The target is the barnase inhibitor from Thauera: MIPSPSDSPLDVRVELADCTDKAGLLRRFAEAFRFPDWFGHNWDALADCLTDLSWLPAPAYRVVLCNSSTLRTTHPDVLATTFDILDDTTRCWAEAGIAFSVEVMEDDAPSASARPPHDAPR

The starting design is a 68-residue minibinder: QIYRIFRERRFNERRRLVEEYLYENGLEYDYDMLQDIGDFIYFYIRYLRRYREARDYVVERFREYRRQ

The two are predicted to dock like this:
């Protein structure tokens, strides 16, 4: 069920597993946010589309960047520019009264204890 | 005239002005060139914003000093 825009935040997951460069990053943002076909695949286009989102109206946006470690290793400057754009985006939406939050998340990495749920094998 | 590009607030308007400039100057372009120009535009606009912020900070510090 797709919630109505007036009821709840829109959750957007940007999957960056095995993403190694700028082109891959831009493609994954375009897929996750369903950017229009005219998306220019450059930083100016990314910043503009993220502050537009007229094709995805919502009362708030919750964005999760997943599994960014490969990109951080191969092109830390690309990831840094991405976060600069996301910070600017958050401020732009806040001026319009709309929350735009960004979290960074990795898939389950073993903790120091490396324990699954309590009843898992030892 | 080229500076009009940097004053536009939307990507599609900036891209239109870039294409107009290239056409008026007889310059052929492809999609890769437009991507590179878009990246340049982003970094230049960001640089100008940071410069203005630094300038405003310095100006306000001088105003505070003169009031003492």
């Amino acid at each position: 069920m797709i919630p109505s825009p007036s009821d709840s935040p829109l959750d957007v997951r940007v999957e960056l597993a095995d993403c190694t460069d700028k082109a891959g990053l831009l493609r994954r943002f375009a897929e996750a946010f369903r950017f229009p076909d005219w998306f220019g695949h450059n930083w100016d286009a990314l910043a503009d589309c993220l502050t537009d989102l007229s094709w995805l109206p919502a009362p708030a946006y919750r964005v999760v960047l997943c599994n960014s470690s490969t990109l951080r290793t191969t092109h830390p400057d690309v990831l840094a520019t991405t976060f600069d754009i996301l910070d600017d985006t958050t401020r732009c939406w806040a001026e319009a009264g709309i929350a735009f939050s960004v979290e960074v998340m990795e898939d389950d990495a073993p903790s120091a204890s490396a324990r699954p749920p309590h009843d898992a094998p030892r | 005239q080229i500076y009009r590009i940097f004053r536009e607030r939307r990507f599609n308007e900036r891209r239109r002005l870039v294409e107009e400039y290239l056409y008026e100057n007889g310059l052929e372009y492809d999609y890769d060139m437009l991507q590179d120009i878009g990246d340049f535009i982003y970094f230049y606009i960001r640089y100008l914003r940071r410069y203005r912020e630094a300038r405003d900070y310095v100006v306000e510090r001088f105003r505070e000093y003169r009031r003492q």

All structures and binding effects described here are predicted by computation, and none is measured.

What does p.Arg10Ser do in a loop of the starting binder?

It is predicted to be strongly deleterious. Arg10 forms salt bridges with the target's Asp48 and Asp52, and with serine there the binder cannot be placed reliably. A short, uncharged side chain presumably can neither reach nor compensate these acids. The starting design remains the running best.

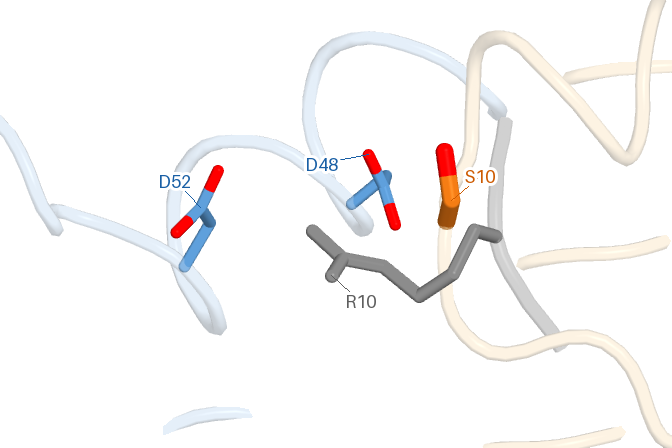
p.Arg10Ser is laid onto the earlier pose near target Asp48 and Asp52, with the old side chain gray, the new one orange and target residues blue. These views use one predicted model apiece and draw its polar contacts as dashes; only those that persist from model to model count as bonds in the text.

How does p.Tyr42Phe fare in the binder's third helix?

This candidate comes out behind in the prediction and is dropped. Tyr42 rests against the target's Trp43, Asp44, Ala47 and Ile85, while phenylalanine trades Ala47 for Thr81. The side chains differ only by a hydroxyl, which may help seat the ring on this partly polar surface.

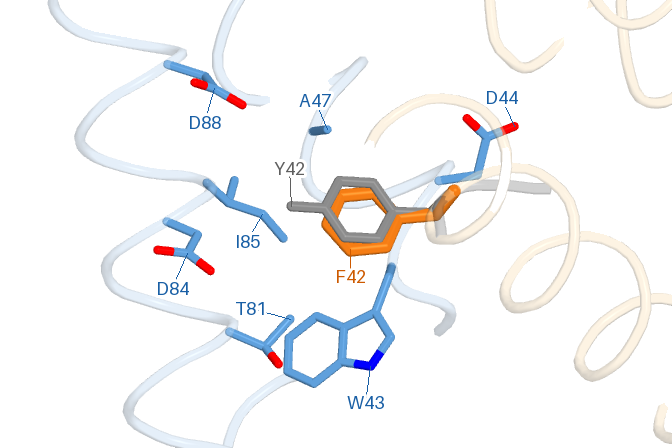
p.Tyr42Phe is shown among target residues including Trp43, Asp44, Ala47, Thr81 and Ile85.

What about p.Phe11Leu, in the second helix?

The calculation heavily disfavors it, so Phe11 stays. That residue lies against the target's Trp38, Gly40, Asp44, Ala45 and Asp48, and its backbone hydrogen-bonds to Asp48. Leucine gives no dependable bound arrangement. Although hydrophobic too, it probably cannot cover this patch as a broad, flat ring does.

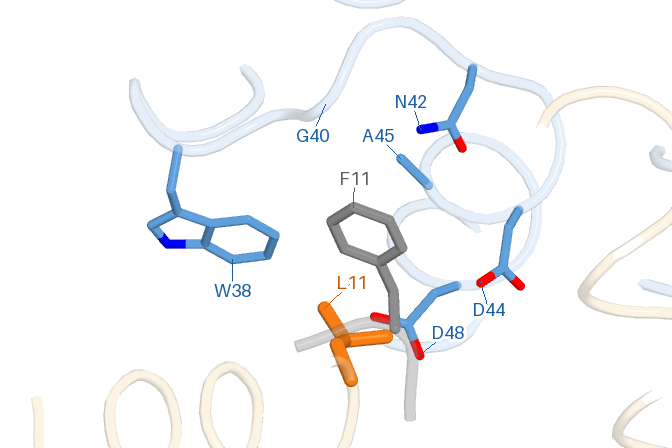
p.Phe11Leu is overlaid on the earlier pose beside target Trp38, Gly40, Asp44, Ala45 and Asp48.

What follows from p.Ile45Arg in the third helix?

The modelled interaction gets stronger, and this candidate becomes the running best. Ile45 has no consistent contact with the target, whereas arginine just grazes the target's Asp44. Positive charge near an acidic surface is a plausible reason for the gain. It comes despite the loss of a hydrogen bond from binder Tyr31 to target Gly40 and a salt bridge from binder Arg46 to target Asp88.

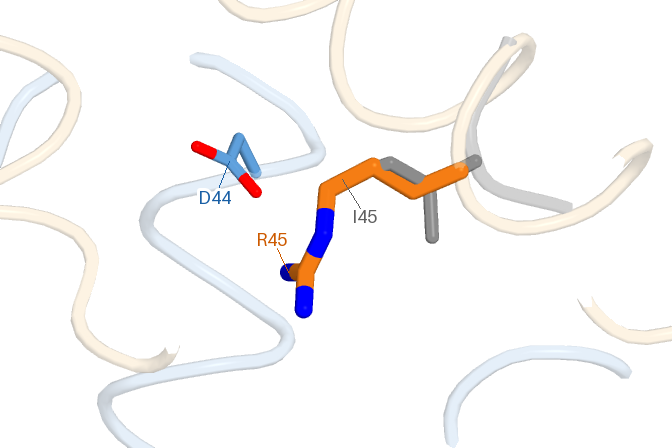
p.Ile45Arg is shown with target Asp44.

With Arg45 in place, what is the effect of p.Arg14Asn in the second helix?

The result is a far poorer predicted binder and is set aside. Arg14 makes a salt bridge with the target's Asp44. Asparagine is polar but shorter and neutral, and losing that pairing may be why no convincing complex emerges.

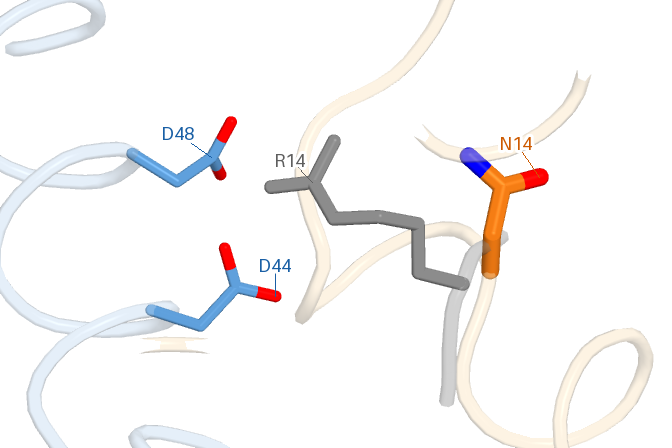
p.Arg14Asn is laid onto the earlier pose near target Asp44 and Asp48.

And p.Arg14Met, at the same position?

It falls far behind the running best in the prediction, again with no trustworthy placement. Methionine offers much of arginine's length without its charge, which suggests that reach alone cannot replace the salt bridge to target Asp44. Arg14 is kept.

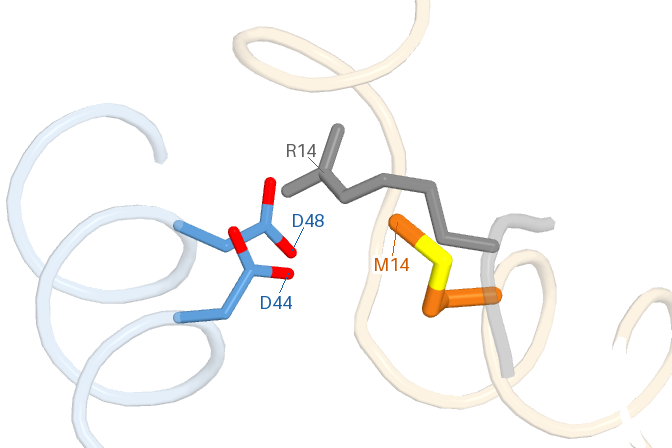
p.Arg14Met is shown with target Asp44 and Asp48.

How does the third helix respond to p.Asp39Arg?

The mutation is predicted to be severely deleterious and is not kept. Asp39 pairs with the target's Lys22, sits against Asn42 and Trp43, and hydrogen-bonds to the Trp43 backbone. With arginine, the binding mode is uncertain. The reversed charge would be expected to repel the lysine, and the new side chain cannot accept that hydrogen bond.

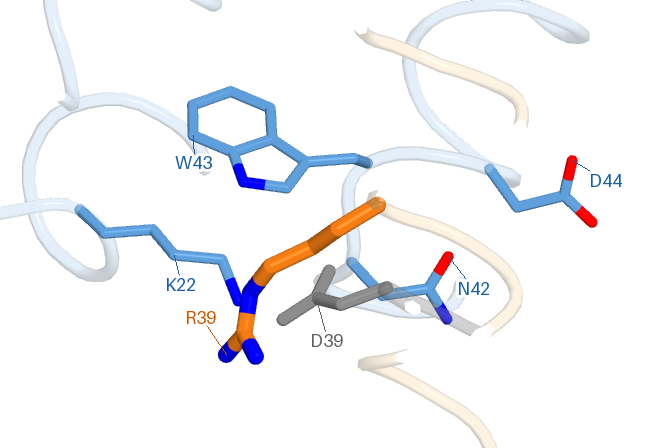
p.Asp39Arg is overlaid on the earlier pose beside target Lys22, Asn42, Trp43 and Asp44.

Where does p.Asn12Arg, in the second helix, leave the design?

It comes out ahead in the prediction and joins Arg45 in the running best. Both side chains lean on the target's Trp38, but arginine's long chain and flat, charged tip may suit an aromatic ring better. Binder Arg10 also gives up target Asp52 and gains a hydrogen bond to target Thr51, so the benefit need not be wholly local.

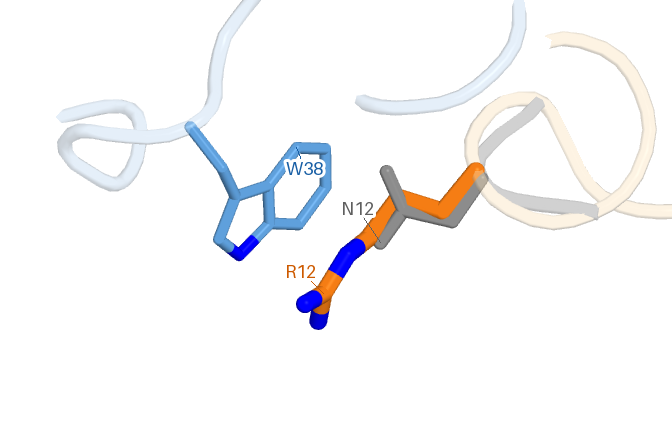
p.Asn12Arg is shown with target Trp38.

What happens with p.Tyr31Phe in the third helix?

It is predicted to be neutral, and Tyr31 stays. Tyrosine only brushes the target's Phe39, Gly40 and His41, while phenylalanine settles against Gly40 and His41. Meanwhile binder Gln35 loses its contact with target Gly40 and its hydrogen bond to target Asn42, so gains and losses may cancel.

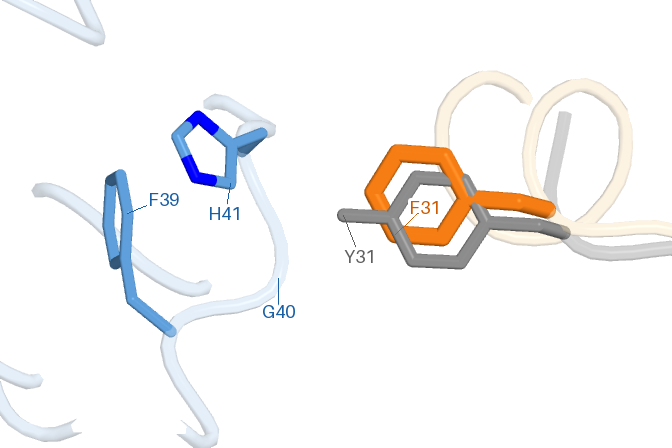
p.Tyr31Phe is shown beside target Phe39, Gly40 and His41.

How does p.Arg45Glu compare with the running best?

The modelled interaction gets weaker, so Arg45 is retained. Glutamate loses the light contact with target Asp44. Binder Tyr31 regains its hydrogen bond to target Gly40, but binder Arg10 and Gln35 lose theirs to the target's Asp48 backbone and Asn42, respectively. Arginine's lead over both isoleucine and glutamate suggests that positive charge is what helps here.

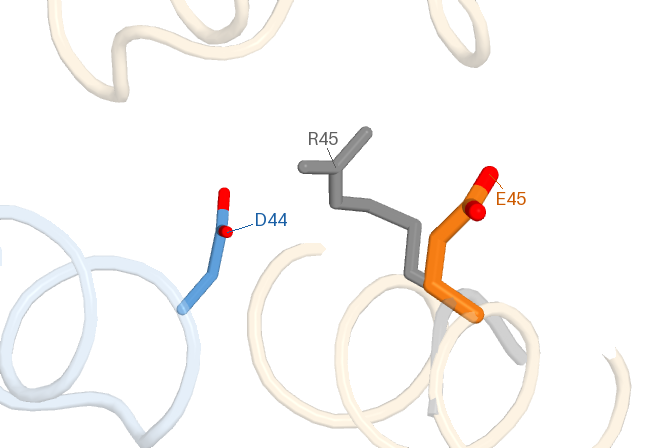
p.Arg45Glu is shown with target Asp44.

What comes of p.Gly38Phe in the third helix?

The calculation disfavors it, and glycine stays. Binder Gly38 lies just within reach of the target's Asn42 and Asp44. Phenylalanine presses against Asn42, but binder Gln35 loses contact with target Gly40. The added bulk may disturb the neighboring fit more than the new contact repays.

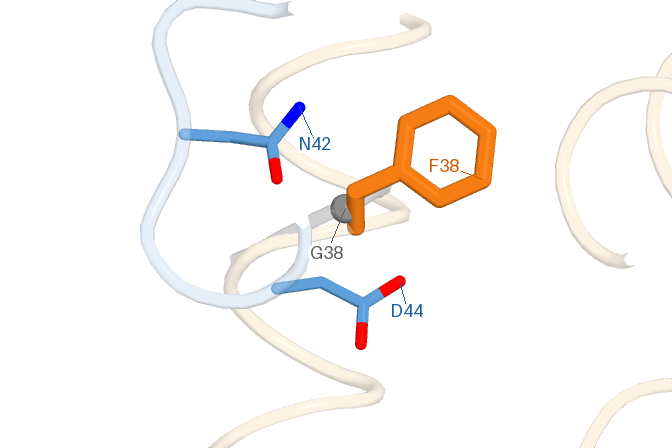
p.Gly38Phe is shown near target Asn42 and Asp44.

What does p.Ile41Val do, a turn further along that helix?

Predicted binding is about the same, and the running best keeps Ile41. Isoleucine skims the target's Asp44, and valine nestles against it. Both are compact, branched and hydrophobic, so they probably fill the space in much the same way.

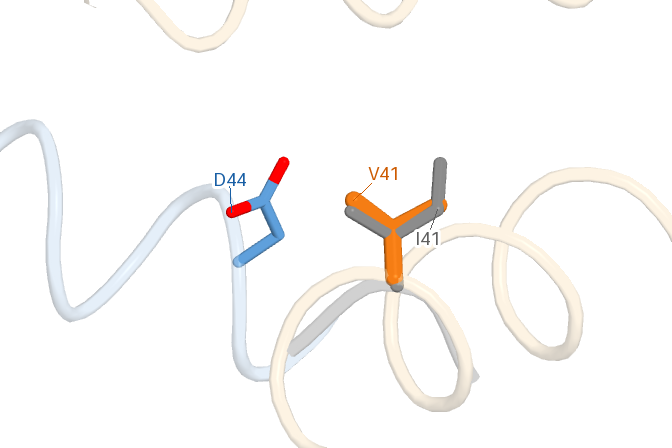
p.Ile41Val is shown with target Asp44.

How does the binder fare with p.Tyr42Lys?

This candidate is a much poorer predicted binder and is discarded. Tyrosine's fit against the target's Trp43, Asp44, Ala47 and Ile85 gives way to an ill-defined complex. Despite the nearby acid, a flexible, positive chain seems a poor substitute for the ring, consistent with the milder setback from phenylalanine.

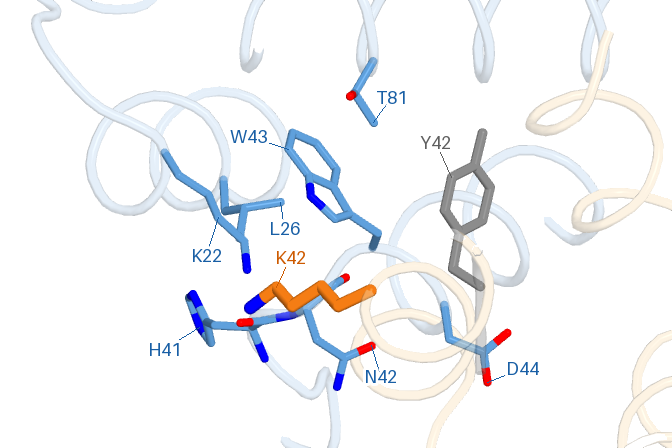
p.Tyr42Lys is laid onto the earlier pose, with target residues including Lys22, Asn42, Trp43, Asp44 and Thr81.

What about p.Phe43Glu, at the next binder position?

It comes out behind in the prediction and is not carried forward. Phe43 lies against the target's Trp43 and Thr81, whereas glutamate keeps only a faint touch on Thr81. Binder Arg10 and Gln35 also lose hydrogen bonds. A carboxylate is probably ill suited to this largely nonpolar patch.

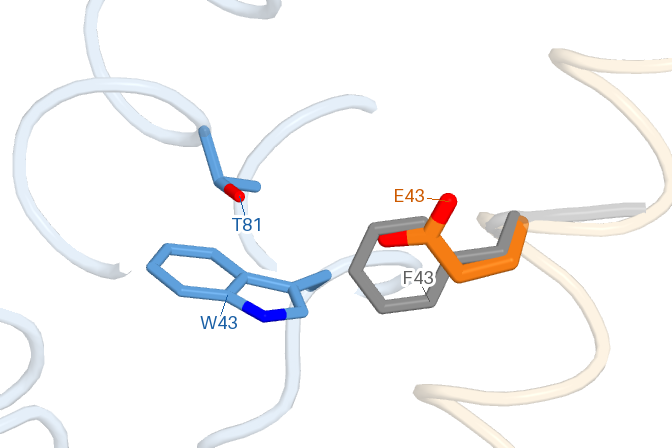
p.Phe43Glu is shown with target Trp43 and Thr81.

And if the mutation there is p.Phe43Trp?

The calculation finds little to choose between them, so Phe43 stays. The new tryptophan keeps the contacts with the target's Trp43 and Thr81. Binder Tyr31 regains its hydrogen bond, while binder Arg10 and Gln35 lose the same contacts as with glutamate. The comparison suggests that aromatic packing matters here and that either ring can supply it.

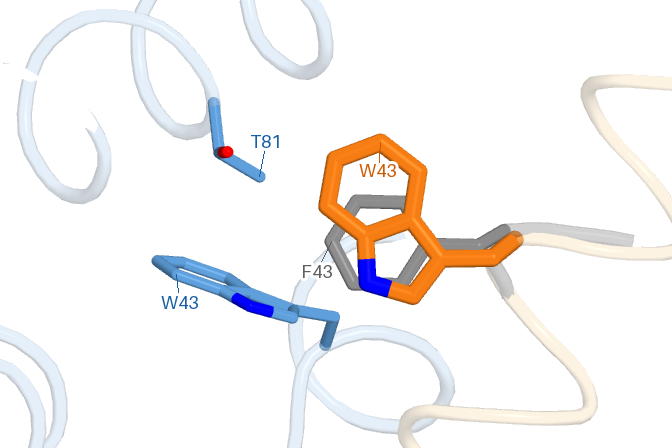
The binder's p.Phe43Trp is shown with the target's own Trp43 and Thr81.

What is the effect of p.Ile41Arg?

The modelled interaction gets far weaker, and the candidate is dropped. Ile41 makes only glancing contact with target Asp44, yet arginine leaves the binder without a reliable position. Since valine is tolerated, a long, charged side chain may crowd the interface or upset the binder's own packing.

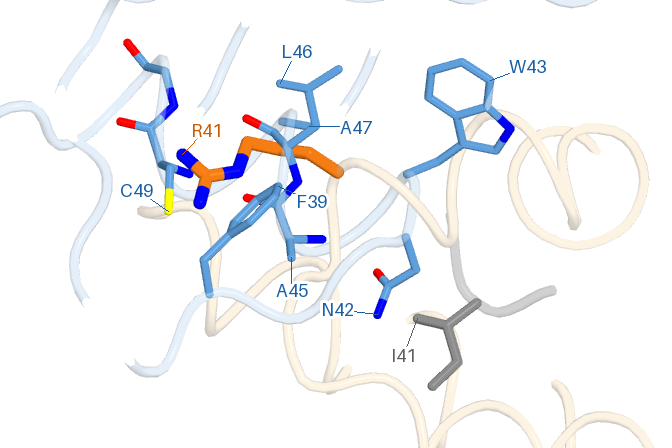
p.Ile41Arg is overlaid on the earlier pose, with target residues including Asn42, Trp43, Ala45 and Ala47.

What does p.Arg52Pro do in the loop after the third helix?

It is predicted to be beneficial and enters the running best alongside Arg12 and Arg45. Neither residue makes lasting contact with the target. Elsewhere, binder Gln35 and Asp39 lose contacts with target Asn42, and Gln35 also leaves target Gly40. The contacts do not explain the gain, though proline might stiffen the loop.

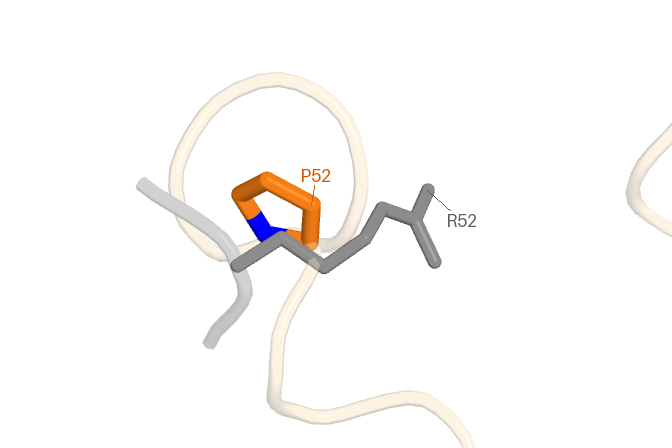
p.Arg52Pro is shown with the old binder laid onto the new pose and no target residue close enough to draw.

How does p.Tyr44Phe, in the third helix, compare?

It comes out level in the prediction, and Tyr44 is kept. Neither ring steadily engages the target, so the hydroxyl appears to matter little to the interface.

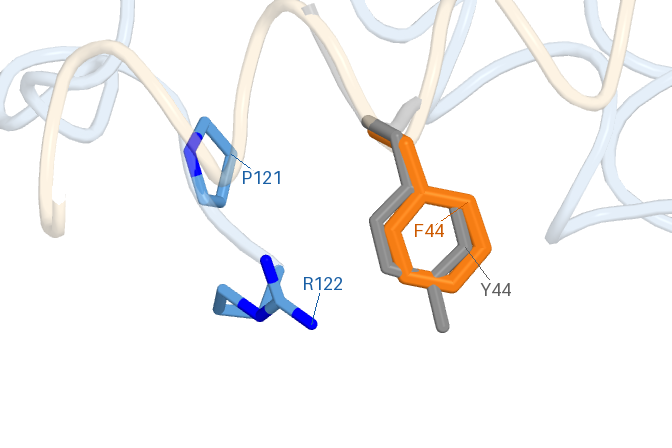
p.Tyr44Phe is shown with target Pro121 and Arg122.

What happens with p.Ile41Tyr?

It is strongly disfavored by the calculation, leaving the running best unchanged. Ile41 now sits against target Asp44, and tyrosine yields no credible bound arrangement. Together with valine and arginine, this suggests that the position has room only for a compact side chain.

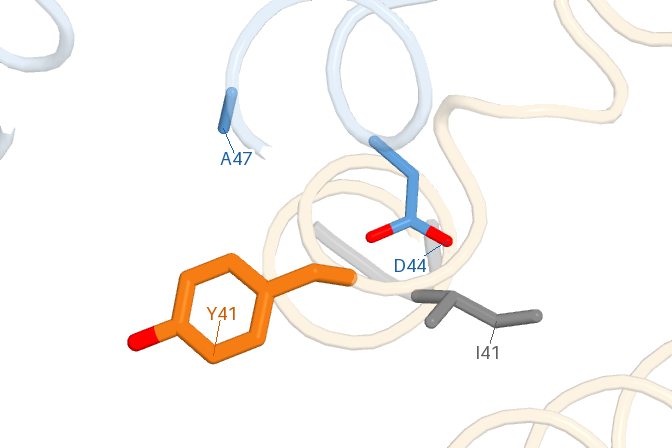
p.Ile41Tyr is laid onto the earlier pose near target Asp44 and Ala47.

Which design is best overall?

It carries p.Asn12Arg/p.Ile45Arg/p.Arg52Pro and is a far better predicted binder than the start, with a confidently modelled interface.

Its sequence is: QIYRIFRERRFRERRRLVEEYLYENGLEYDYDMLQDIGDFIYFYRRYLRRYPEARDYVVERFREYRRQ

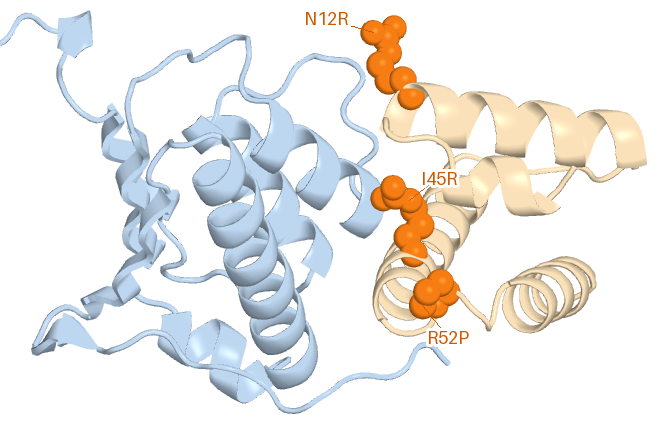
The final complex shows the target in pale blue and the binder in pale orange, with the side chains from p.Asn12Arg/p.Ile45Arg/p.Arg52Pro as orange spheres.

What does this target want from a binder?

The predictions favor matched charges around aromatic packing. Binder Arg10 and Arg14 pair with the target's Asp48 and Asp44, while binder Asp39 meets the target's Lys22 and Trp43 backbone. Binder Phe11 covers the patch between target Trp38 and Asp48. Tyrosine at binder position 42, with phenylalanine or tryptophan at 43, covers the area around target Trp43. In the final model, binder Arg15, Tyr31 and Gln35 also hydrogen-bond to the target's loop backbone, and binder Arg46 and Arg49 pair with target Asp88, although of these only Tyr31 is tested.

The calculation also favors arginine at binder positions 12 and 45, near target Trp38 and Asp44, and proline at 52. It disfavors removing or reversing the binder's paired charges, replacing its interface rings with leucine or charged residues, removing the Tyr42 hydroxyl, and putting an acid at 45. Bulk is predicted to be costly at binder positions 38 and 41, where glycine at the former and isoleucine or valine at the latter fare best.